Researcher: The target is a HEAT repeat domain-containing protein from Anabaena variabilis, possibly just one domain of it, and the binder is a nanobody.

Target sequence: GTEAAIPGLLELLKDSESNVRSSAAFALVRIGTEAAIPGLLELLKDSESNVRSSAAFALGNIGTEAAIPGLLELLKDSESNVRSSAAFALVRIGTEAAIPGLLELLKDSESNVRSSAAFALG

Starting binder: QVQLQESGGGLVQAGGSLRLSCKASGITVRRYQMTWYRQAPGKERELVALIVFGNLTFTVDSVKGRFTISRDNVQNTVYLEMNNLKPEDTAVYYCNAEPYRSREEYWGQGTQVTVSS

Backbone model:
Amino acid sequence: GTEAAIPGLLELLKDSESNVRSSAAFALVRIGTEAAIPGLLELLKDSESNVRSSAAFALGNIGTEAAIPGLLELLKDSESNVRSSAAFALVRIGTEAAIPGLLELLKDSESNVRSSAAFALG
Amino acid sequence: QVQLQESGGGLVQAGGSLRLSCKASGITVRRYQMTWYRQAPGKERELVALIVFGNLTFTVDSVKGRFTISRDNVQNTVYLEMNNLKPEDTAVYYCNAEPYRSREEYWGQGTQVTVSS
Repeated sequence: GTEAAIPGLLELLKDSESNVRSSAAFALVRIGTEAAIPGLLELLKDSESNVRSSAAFALGNIGTEAAIPGLLELLKDSESNVRSSAAFALVRIGTEAAIPGLLELLKDSESNVRSSAAFALG
Repeated sequence: QVQLQESGGGLVQAGGSLRLSCKASGITVRRYQMTWYRQAPGKERELVALIVFGNLTFTVDSVKGRFTISRDNVQNTVYLEMNNLKPEDTAVYYCNAEPYRSREEYWGQGTQVTVSS
């Protein structure tokens, strides 16, 4: 990614269309700029699951401990892809705080989530 | 020694399809974030799609619905299924592997995809 695009991408995190918010979060993944952290933290509570999932992934790649509380909540998200994205992000950050939530995911109703939890704990 | 070997590129007409493969050795693709990047002439390398544990995938909006990333843990291979190709998809496509708990990356040598109008 190019640093010249960062201001525009940060504005797109607030776009009215969920696909745009998700794409902006995804574009910021490779850049890894701390400037994205506040906007991405807000997107962890977005109404659309694709946005929450993309924001979790982006924050995991940045590696900020600021994301831990929001990511822990997403381990209990209604959508399985969001729970898996939160597990991934917490592994990238490397926090023991995730262990209790990951242990609960070993009993998750979805096999993809149970597999993600087992991998994350392993 | 880690090696990533891309294959499956070539020349195709617009609207056509290709399937790229990235065969890994020295690592287990299941334990890595696996990403396809592309680089068109004169442009920066850009992320296209990636897959992480739990078969969680992400794709960029410009190829969403046309490209699908997947992996085969038995064959230790990651795929990029490319449908409805357009001339702007012309690029060298690179496979990348990054472990979840460190930032050490491995790259393949790339495979050329050329889409003629």

What is the site like?

Modeller: It runs across the target's repeated helices, where Phe26, Phe57, Phe88 and Phe119 lie among small polar residues, with Arg30 and Arg92 nearby. Numbering is sequential along each chain, without an antibody scheme. No binder here has been made or tested, so structures and outcomes alike are predictions. Each variant alters the best binder so far, the template, and is compared with it.

Researcher: Is binding gained or reduced with p.Gly54Ala/p.Arg103Leu?

Modeller: Greatly reduced, by prediction, and no reliable pose emerges. In the template, Gly54 grazes target Asn112 and Ser116, while Arg103 hydrogen-bonds to the backbone of target Asn61. Leucine removes a positive charge near target Arg92 but cannot make that bond, which may matter more.

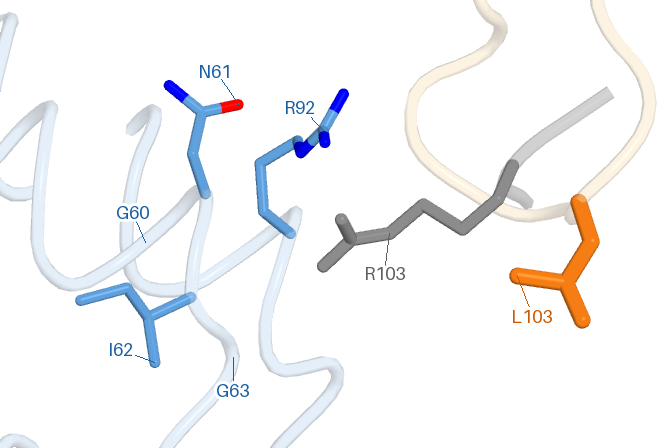
The p.Arg103Leu replacement near target Asn61 and Arg92, with the old side chain gray, the new one orange and target residues blue. Each close-up shows one of several predicted models, with close polar atoms joined by dashes; the discussion ignores those that don't recur across predictions.

Researcher: With p.Gln33Phe/p.Leu50Phe/p.Phe53Ile, does the binder become less sticky?

Modeller: Yes, far less in the prediction, with no trustworthy placement. Binder Gln33 and Leu50 both touch target Phe57, so two new rings could crowd it. Gln33's hydrogen bond to target Arg92 would also go, as would the binder's Phe53 ring against target Phe88 and Phe119.

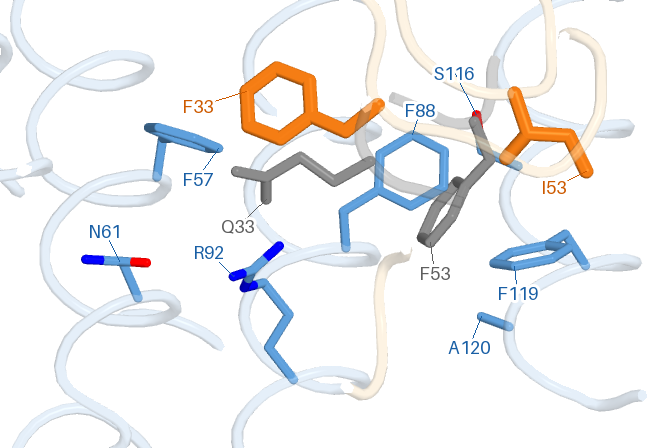
The p.Gln33Phe/p.Phe53Ile replacements with target Phe57, Phe88, Arg92 and Phe119.

Researcher: How does binding shift, if at all, with p.Phe53Trp/p.Arg103Ala/p.Glu105Leu?

Modeller: Predicted binding shifts sharply downward, leaving the pose uncertain. Binder Phe53 nestles among target Ala87, Phe88, Val91, Ser116 and Phe119, where tryptophan may be too large. The other replacements remove Arg103's hydrogen bond and Glu105's salt bridge to target Arg30.

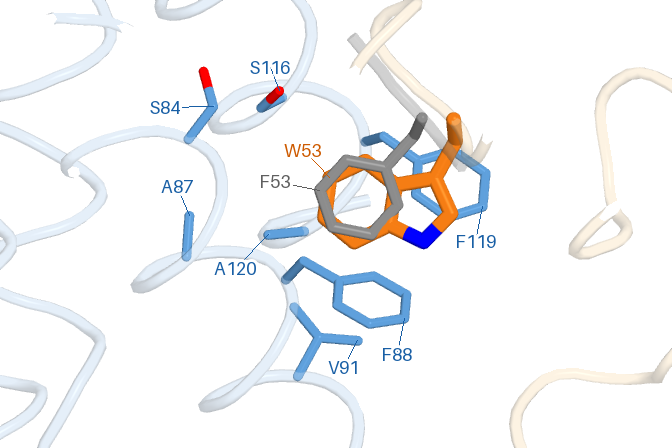
The p.Phe53Trp replacement among target Ala87, Phe88, Val91 and Phe119.

Researcher: What would you expect from p.Arg101Leu/p.Ser102Glu?

Modeller: Expect much weaker binding; the model finds no convincing complex. Binder Arg101 rests on target Val91 and hydrogen-bonds to the Ala120 backbone, and leucine could supply only the packing. Ser102 just brushes target Arg92, so glutamate there looks complementary, but evidently doesn't rescue the pair.

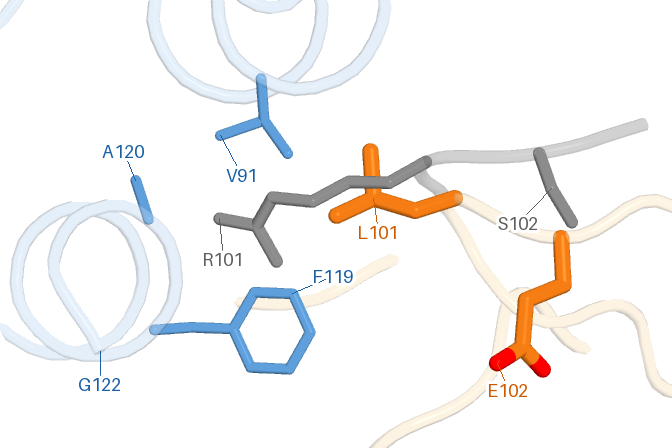
The p.Arg101Leu/p.Ser102Glu replacements near target Val91, Phe119 and Ala120.

Researcher: Is binding gained or reduced with p.Phe53Asn/p.Phe58Leu?

Modeller: Heavily reduced, the model predicts, and it cannot settle on a pose. Binder Phe58 in CDR2 lies against target Phe26, Ser53, Ser54 and Phe57. Leucine offers less surface there, while asparagine at binder position 53 brings a small polar group to a largely hydrophobic patch. Either could be costly.

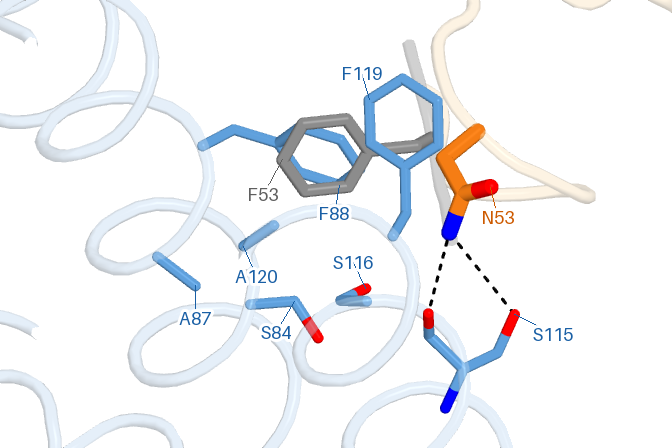
The p.Phe53Asn replacement beside target Ala87, Phe88 and Phe119.

Researcher: Does p.Val52Leu/p.Leu56Ala make the binder less sticky?

Modeller: Yes, plainly less by prediction. Binder Leu52 meets target Phe88 as valine does. However, Leu56 covers target Asn81, Ser84 and Ser85, whereas alanine scarcely reaches the first two, and binder Phe58 loses target Phe57. Thinner CDR2 packing is a plausible cause.

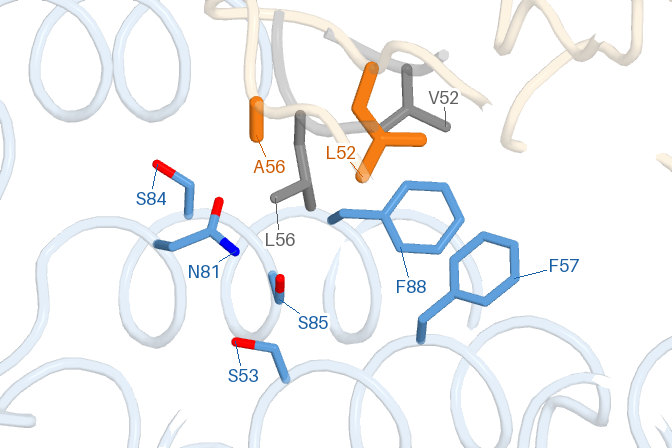
The p.Val52Leu/p.Leu56Ala replacements with target Asn81, Ser84, Ser85 and Phe88.

Researcher: How does binding shift with p.Gln33Arg/p.Pro99Glu?

Modeller: Steeply downward in the model, without a dependable pose. Arginine would put a positive charge where binder Gln33 hydrogen-bonds to target Arg92, inviting repulsion. Pro99 hardly touches that arginine, but proline restricts the backbone and may help shape CDR3.

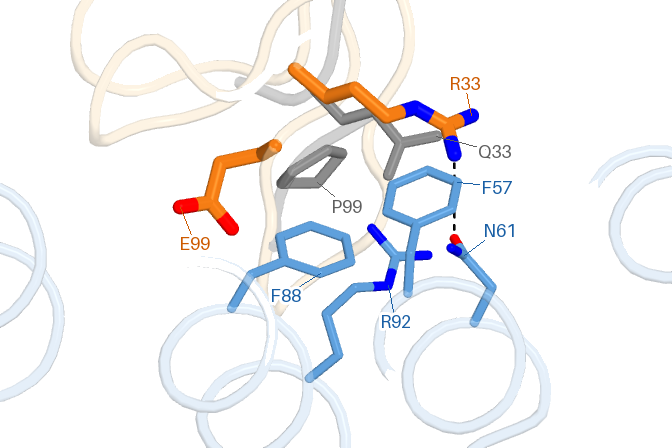
The p.Gln33Arg/p.Pro99Glu replacements near target Phe57 and Arg92.

Researcher: What would you expect from p.Arg30Asn/p.Gly54Asp?

Modeller: Expect stronger binding, probably, and this becomes the template. Binder position 30 only skims target Phe119 before and after, but Asp54 packs against that ring, which glycine doesn't. Binder Phe53 gains target Ala120 and Arg103 gains a hydrogen bond to the target's Gly60 backbone, although Tyr100 loses Phe119. The added contacts may help, as may shedding positive charge opposite an arginine-bearing site; the replacements aren't separated.

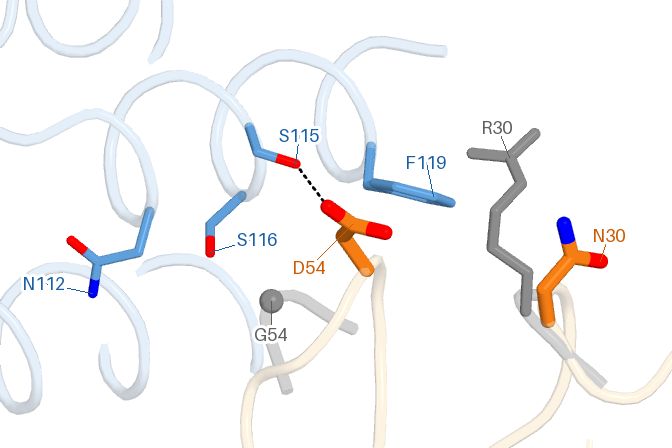
The p.Arg30Asn/p.Gly54Asp replacements near target Asn112, Ser116 and Phe119.

Researcher: Is binding gained or reduced with p.Leu56Val/p.Arg103Tyr?

Modeller: Predicted binding is greatly reduced, and the placement is unreliable. Valine may be too short to reach target Ser84 as binder Leu56 does. Arg103 now hydrogen-bonds to the backbone of both target Gly60 and Asn61, an arrangement a rigid tyrosine is unlikely to copy.

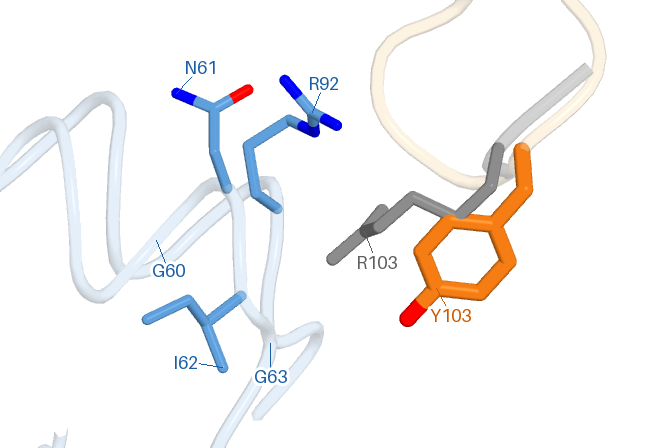
The p.Arg103Tyr replacement beside target Gly60, Asn61 and Arg92.

Researcher: With p.Gln33Trp/p.Glu98Asp/p.Arg103Tyr, does the binder become less sticky?

Modeller: Yes, much less as modelled, with no credible pose. Tryptophan may not fit where binder Gln33 meets target Phe57, Phe88 and Arg92. Aspartate keeps binder Glu98's charge but shortens its reach toward its salt-bridge partner, Arg92. Tyr103 also appears in the previous variant, so the other two can't be judged separately.

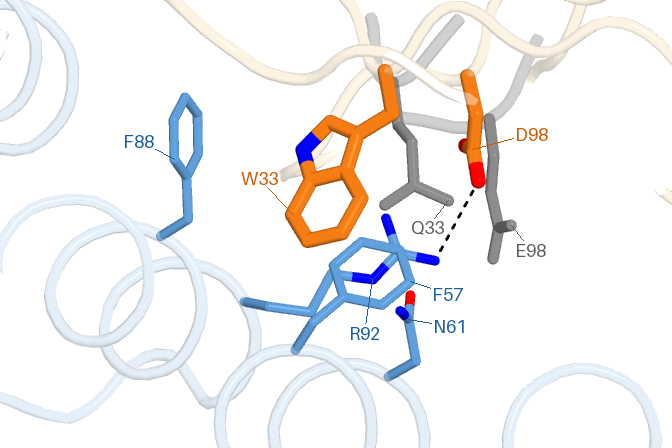
The p.Gln33Trp/p.Glu98Asp replacements with target Phe57, Phe88 and Arg92.

Researcher: How does binding shift with p.Phe53Ile/p.Leu56Met?

Modeller: Far downward, by prediction, and no clear binding mode remains. Both replacements are hydrophobic, so shape is the likelier problem. Branched isoleucine cannot mimic binder Phe53's flat face against target Phe88 and Phe119, and methionine is more flexible than the leucine resting on target Ser84.

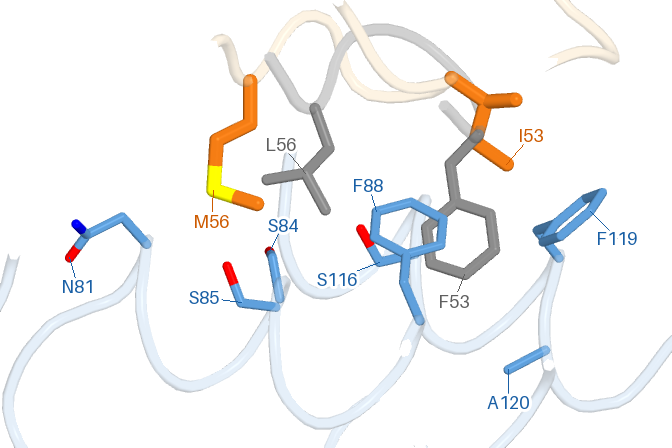
The p.Phe53Ile/p.Leu56Met replacements near target Ser84, Phe88 and Phe119.

Researcher: What would you expect from p.Asn30Val/p.Leu50Ala/p.Asp54Gly?

Modeller: Expect much stronger binding, and this is the new template. Binder Val30 still only skims target Phe119, Ala50 keeps leucine's contact with target Phe57, and the restored Gly54 gives up its packing on Phe119. Elsewhere, binder Gln33 gains a hydrogen bond to target Asn61, Tyr100 packs against target Arg92, and Ser102's backbone bonds to that arginine, while Phe53 loses target Ala87. Perhaps the smaller alanine lets the surfaces settle together, but no variant isolates it.

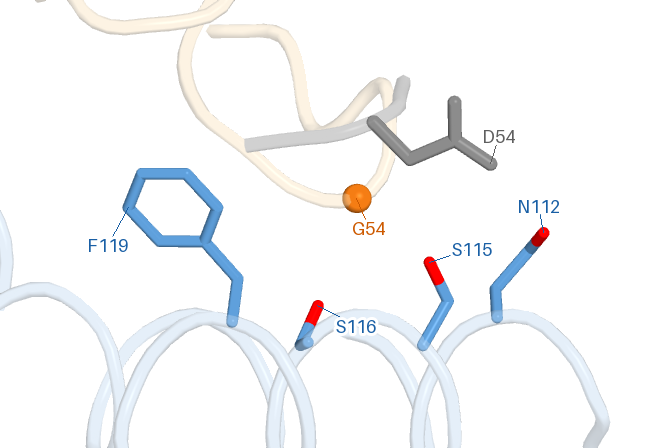
The p.Asp54Gly replacement near target Asn112, Ser115, Ser116 and Phe119.

Researcher: Is binding gained or reduced with p.Val52Ala/p.Leu56Ile/p.Tyr100Arg?

Modeller: Sharply reduced in the prediction, with the pose in doubt. Binder Val52 and Tyr100 both touch target Phe88, so that ring probably loses cover. Arginine also brings like charge toward target Arg92, and isoleucine changes the shape that binder Leu56 presents to target Ser84 and Ser85.

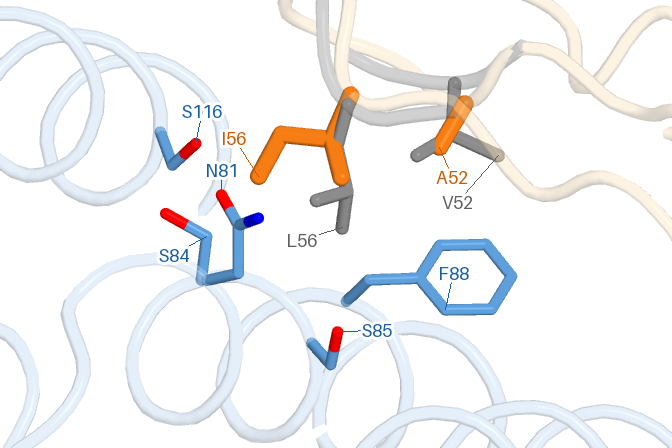
The p.Val52Ala/p.Leu56Ile replacements laid onto the template's pose, with target Ser84, Ser85 and Phe88.

Researcher: Does p.Gln33Glu/p.Gly54Glu make the binder less sticky?

Modeller: No, it is predicted to be about equally sticky, so the template stays. Binder Glu33 keeps the hydrogen bond to target Asn61 and forms a salt bridge with Arg92, while Glu54 bonds to target Ser115 and touches Phe119. But packing is lost between binder Leu56 and target Ser85, Phe58 and target Ser53, and Tyr100 and target Arg92. Those losses, and the cost of stripping water from charges, may offset the gains.

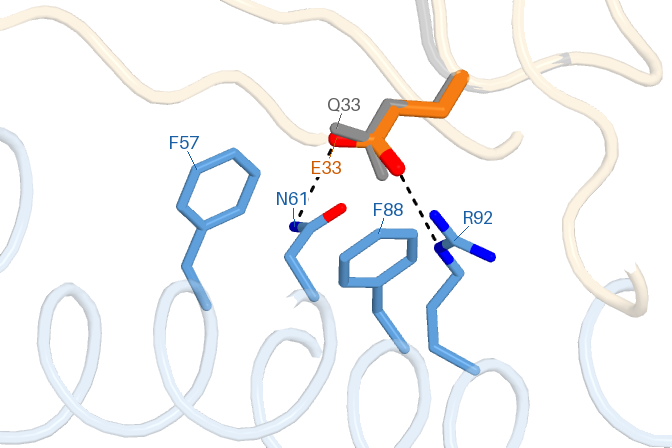
The p.Gln33Glu replacement with target Phe57, Asn61, Phe88 and Arg92.

Researcher: How does binding shift with p.Gly54Val/p.Phe58Leu/p.Tyr100Arg?

Modeller: Strongly downward, as computed. Binder Val54 gains packing on target Ser115 and Phe119, but Leu58 loses target Ser85. Arg100 retains the backbone bond to target Arg92, touches Val91 and bonds to the Phe119 backbone, yet lacks tyrosine's packing on Phe88, Arg92 and Phe119. The new contacts seem a poor exchange for two aromatic rings.

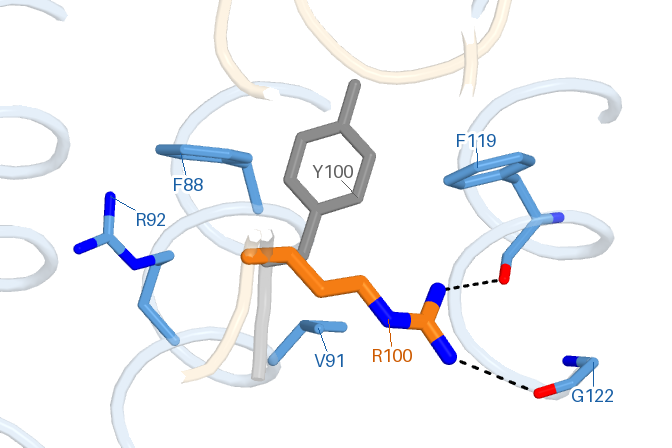
The p.Tyr100Arg replacement among target Phe88, Val91, Arg92 and Phe119.

Researcher: What would you expect from p.Ala50Ile/p.Glu98Arg/p.Ser102Asn?

Modeller: Expect far weaker binding. Binder Arg98 bonds to target Asn61 but turns the salt bridge with target Arg92 into a meeting of like charges, and Asn102 loses serine's backbone bond to Arg92. Ile50 still touches target Phe57, but binder Leu47 no longer does, and Gln33 loses target Asn61 and Phe88. Repulsion and added bulk may both contribute.

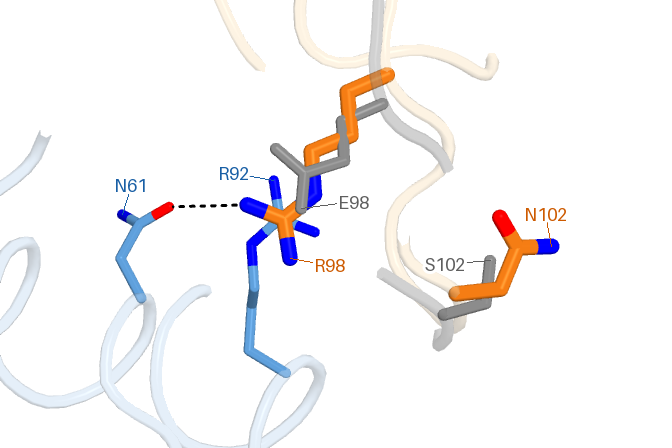
The p.Glu98Arg/p.Ser102Asn replacements beside target Asn61 and Arg92.

Researcher: Is binding gained or reduced with p.Arg31Tyr/p.Gly54Glu?

Modeller: Neither; predicted binding is about unchanged, and the template stands. Binder Tyr31 packs against target Phe119, which arginine only grazes, and Glu54 again hydrogen-bonds to target Ser115. As in the other Glu54 variant, binder Leu56 loses target Ser85 and Tyr100 its packing on target Arg92, suggesting a trade of contacts.

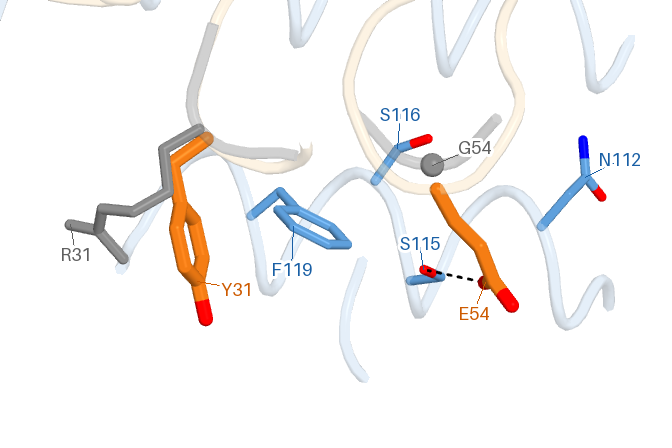
The p.Arg31Tyr/p.Gly54Glu replacements near target Ser115 and Phe119.

Researcher: With p.Phe58Ile/p.Tyr100Trp/p.Glu105Trp, does the binder become less sticky?

Modeller: Yes, far less by prediction. Binder Ile58 keeps target Phe26 and Phe57 but drops Ser53 and Ser85. Trp100 loses target Phe119 and the backbone bond to Arg92, and Trp105 makes no lasting contact in place of the salt bridge to target Arg30. Binder Arg101 and Ser102 lose their hydrogen bonds too, so the bulkier CDR3 probably sits less well.

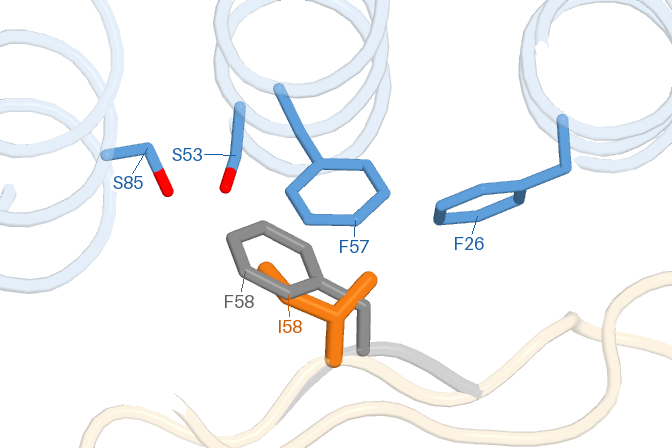
The p.Phe58Ile replacement with target Phe26, Ser53, Phe57 and Ser85.

Researcher: How does binding shift with p.Ala50Leu/p.Phe53Leu?

Modeller: Predicted binding drops a long way. Binder Leu53 keeps target Ser116 and Phe119 but loses Phe88, Val91 and Ala120. Leu50 adds target Phe26, yet binder Gln33 loses target Asn61 and Phe88, and Leu47 loses target Phe57. The same losses accompany Ile50, which suggests that bulk at this position displaces its neighbours.

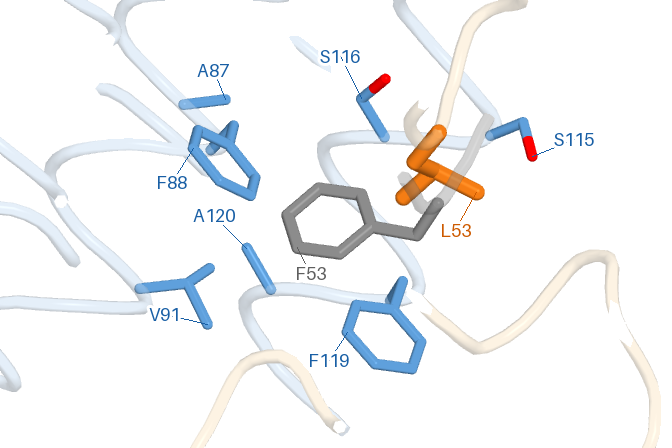
The p.Phe53Leu replacement among target Phe88, Val91, Phe119 and Ala120.

Researcher: Which design is best overall?

Modeller: The p.Asn30Val/p.Leu50Ala/p.Asp54Gly variant, which differs from the starting binder only by p.Arg30Val/p.Leu50Ala. It has a confidently modelled interface and is predicted to bind far better than the start.

Final binder: QVQLQESGGGLVQAGGSLRLSCKASGITVVRYQMTWYRQAPGKERELVAAIVFGNLTFTVDSVKGRFTISRDNVQNTVYLEMNNLKPEDTAVYYCNAEPYRSREEYWGQGTQVTVSS

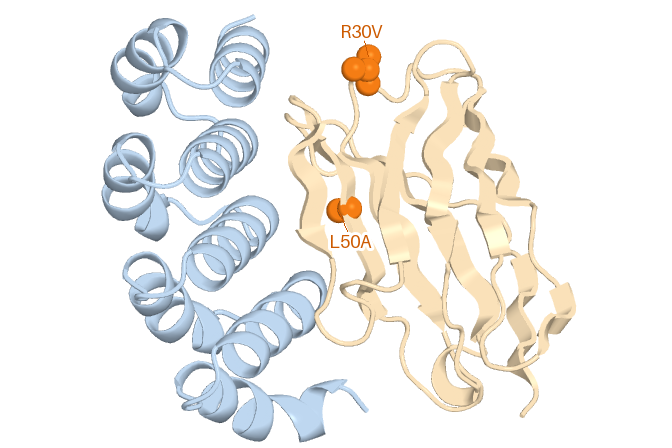
The whole final complex, with the target pale blue, the binder pale orange and side chains that differ from the start as orange spheres.

Researcher: What does this target want from a binder?

Modeller: The predictions favor aromatic rings against its phenylalanines: binder Phe53 and Tyr100 on target Phe88 and Phe119, and binder Phe58 on target Phe26 and Phe57. Between them, they favor compact hydrophobic residues, with binder Ala50 on target Phe57, Val52 on Phe88, and Leu56 over Ser84 and Ser85.

They also favor polar partners. Target Arg92 takes binder Glu98 and glutamine or glutamate at position 33, target Arg30 takes binder Glu105, and the target's backbone takes hydrogen bonds from binder Arg101 and Arg103. Binder positions 30, 31 and 54 look more tolerant.

They disfavor replacing the three rings, even with tryptophan at binder position 53 or 100, adding bulk at 33 or 50, and putting positive charge at 33 or 98. Every variant combines replacements, so these individual preferences remain inferences.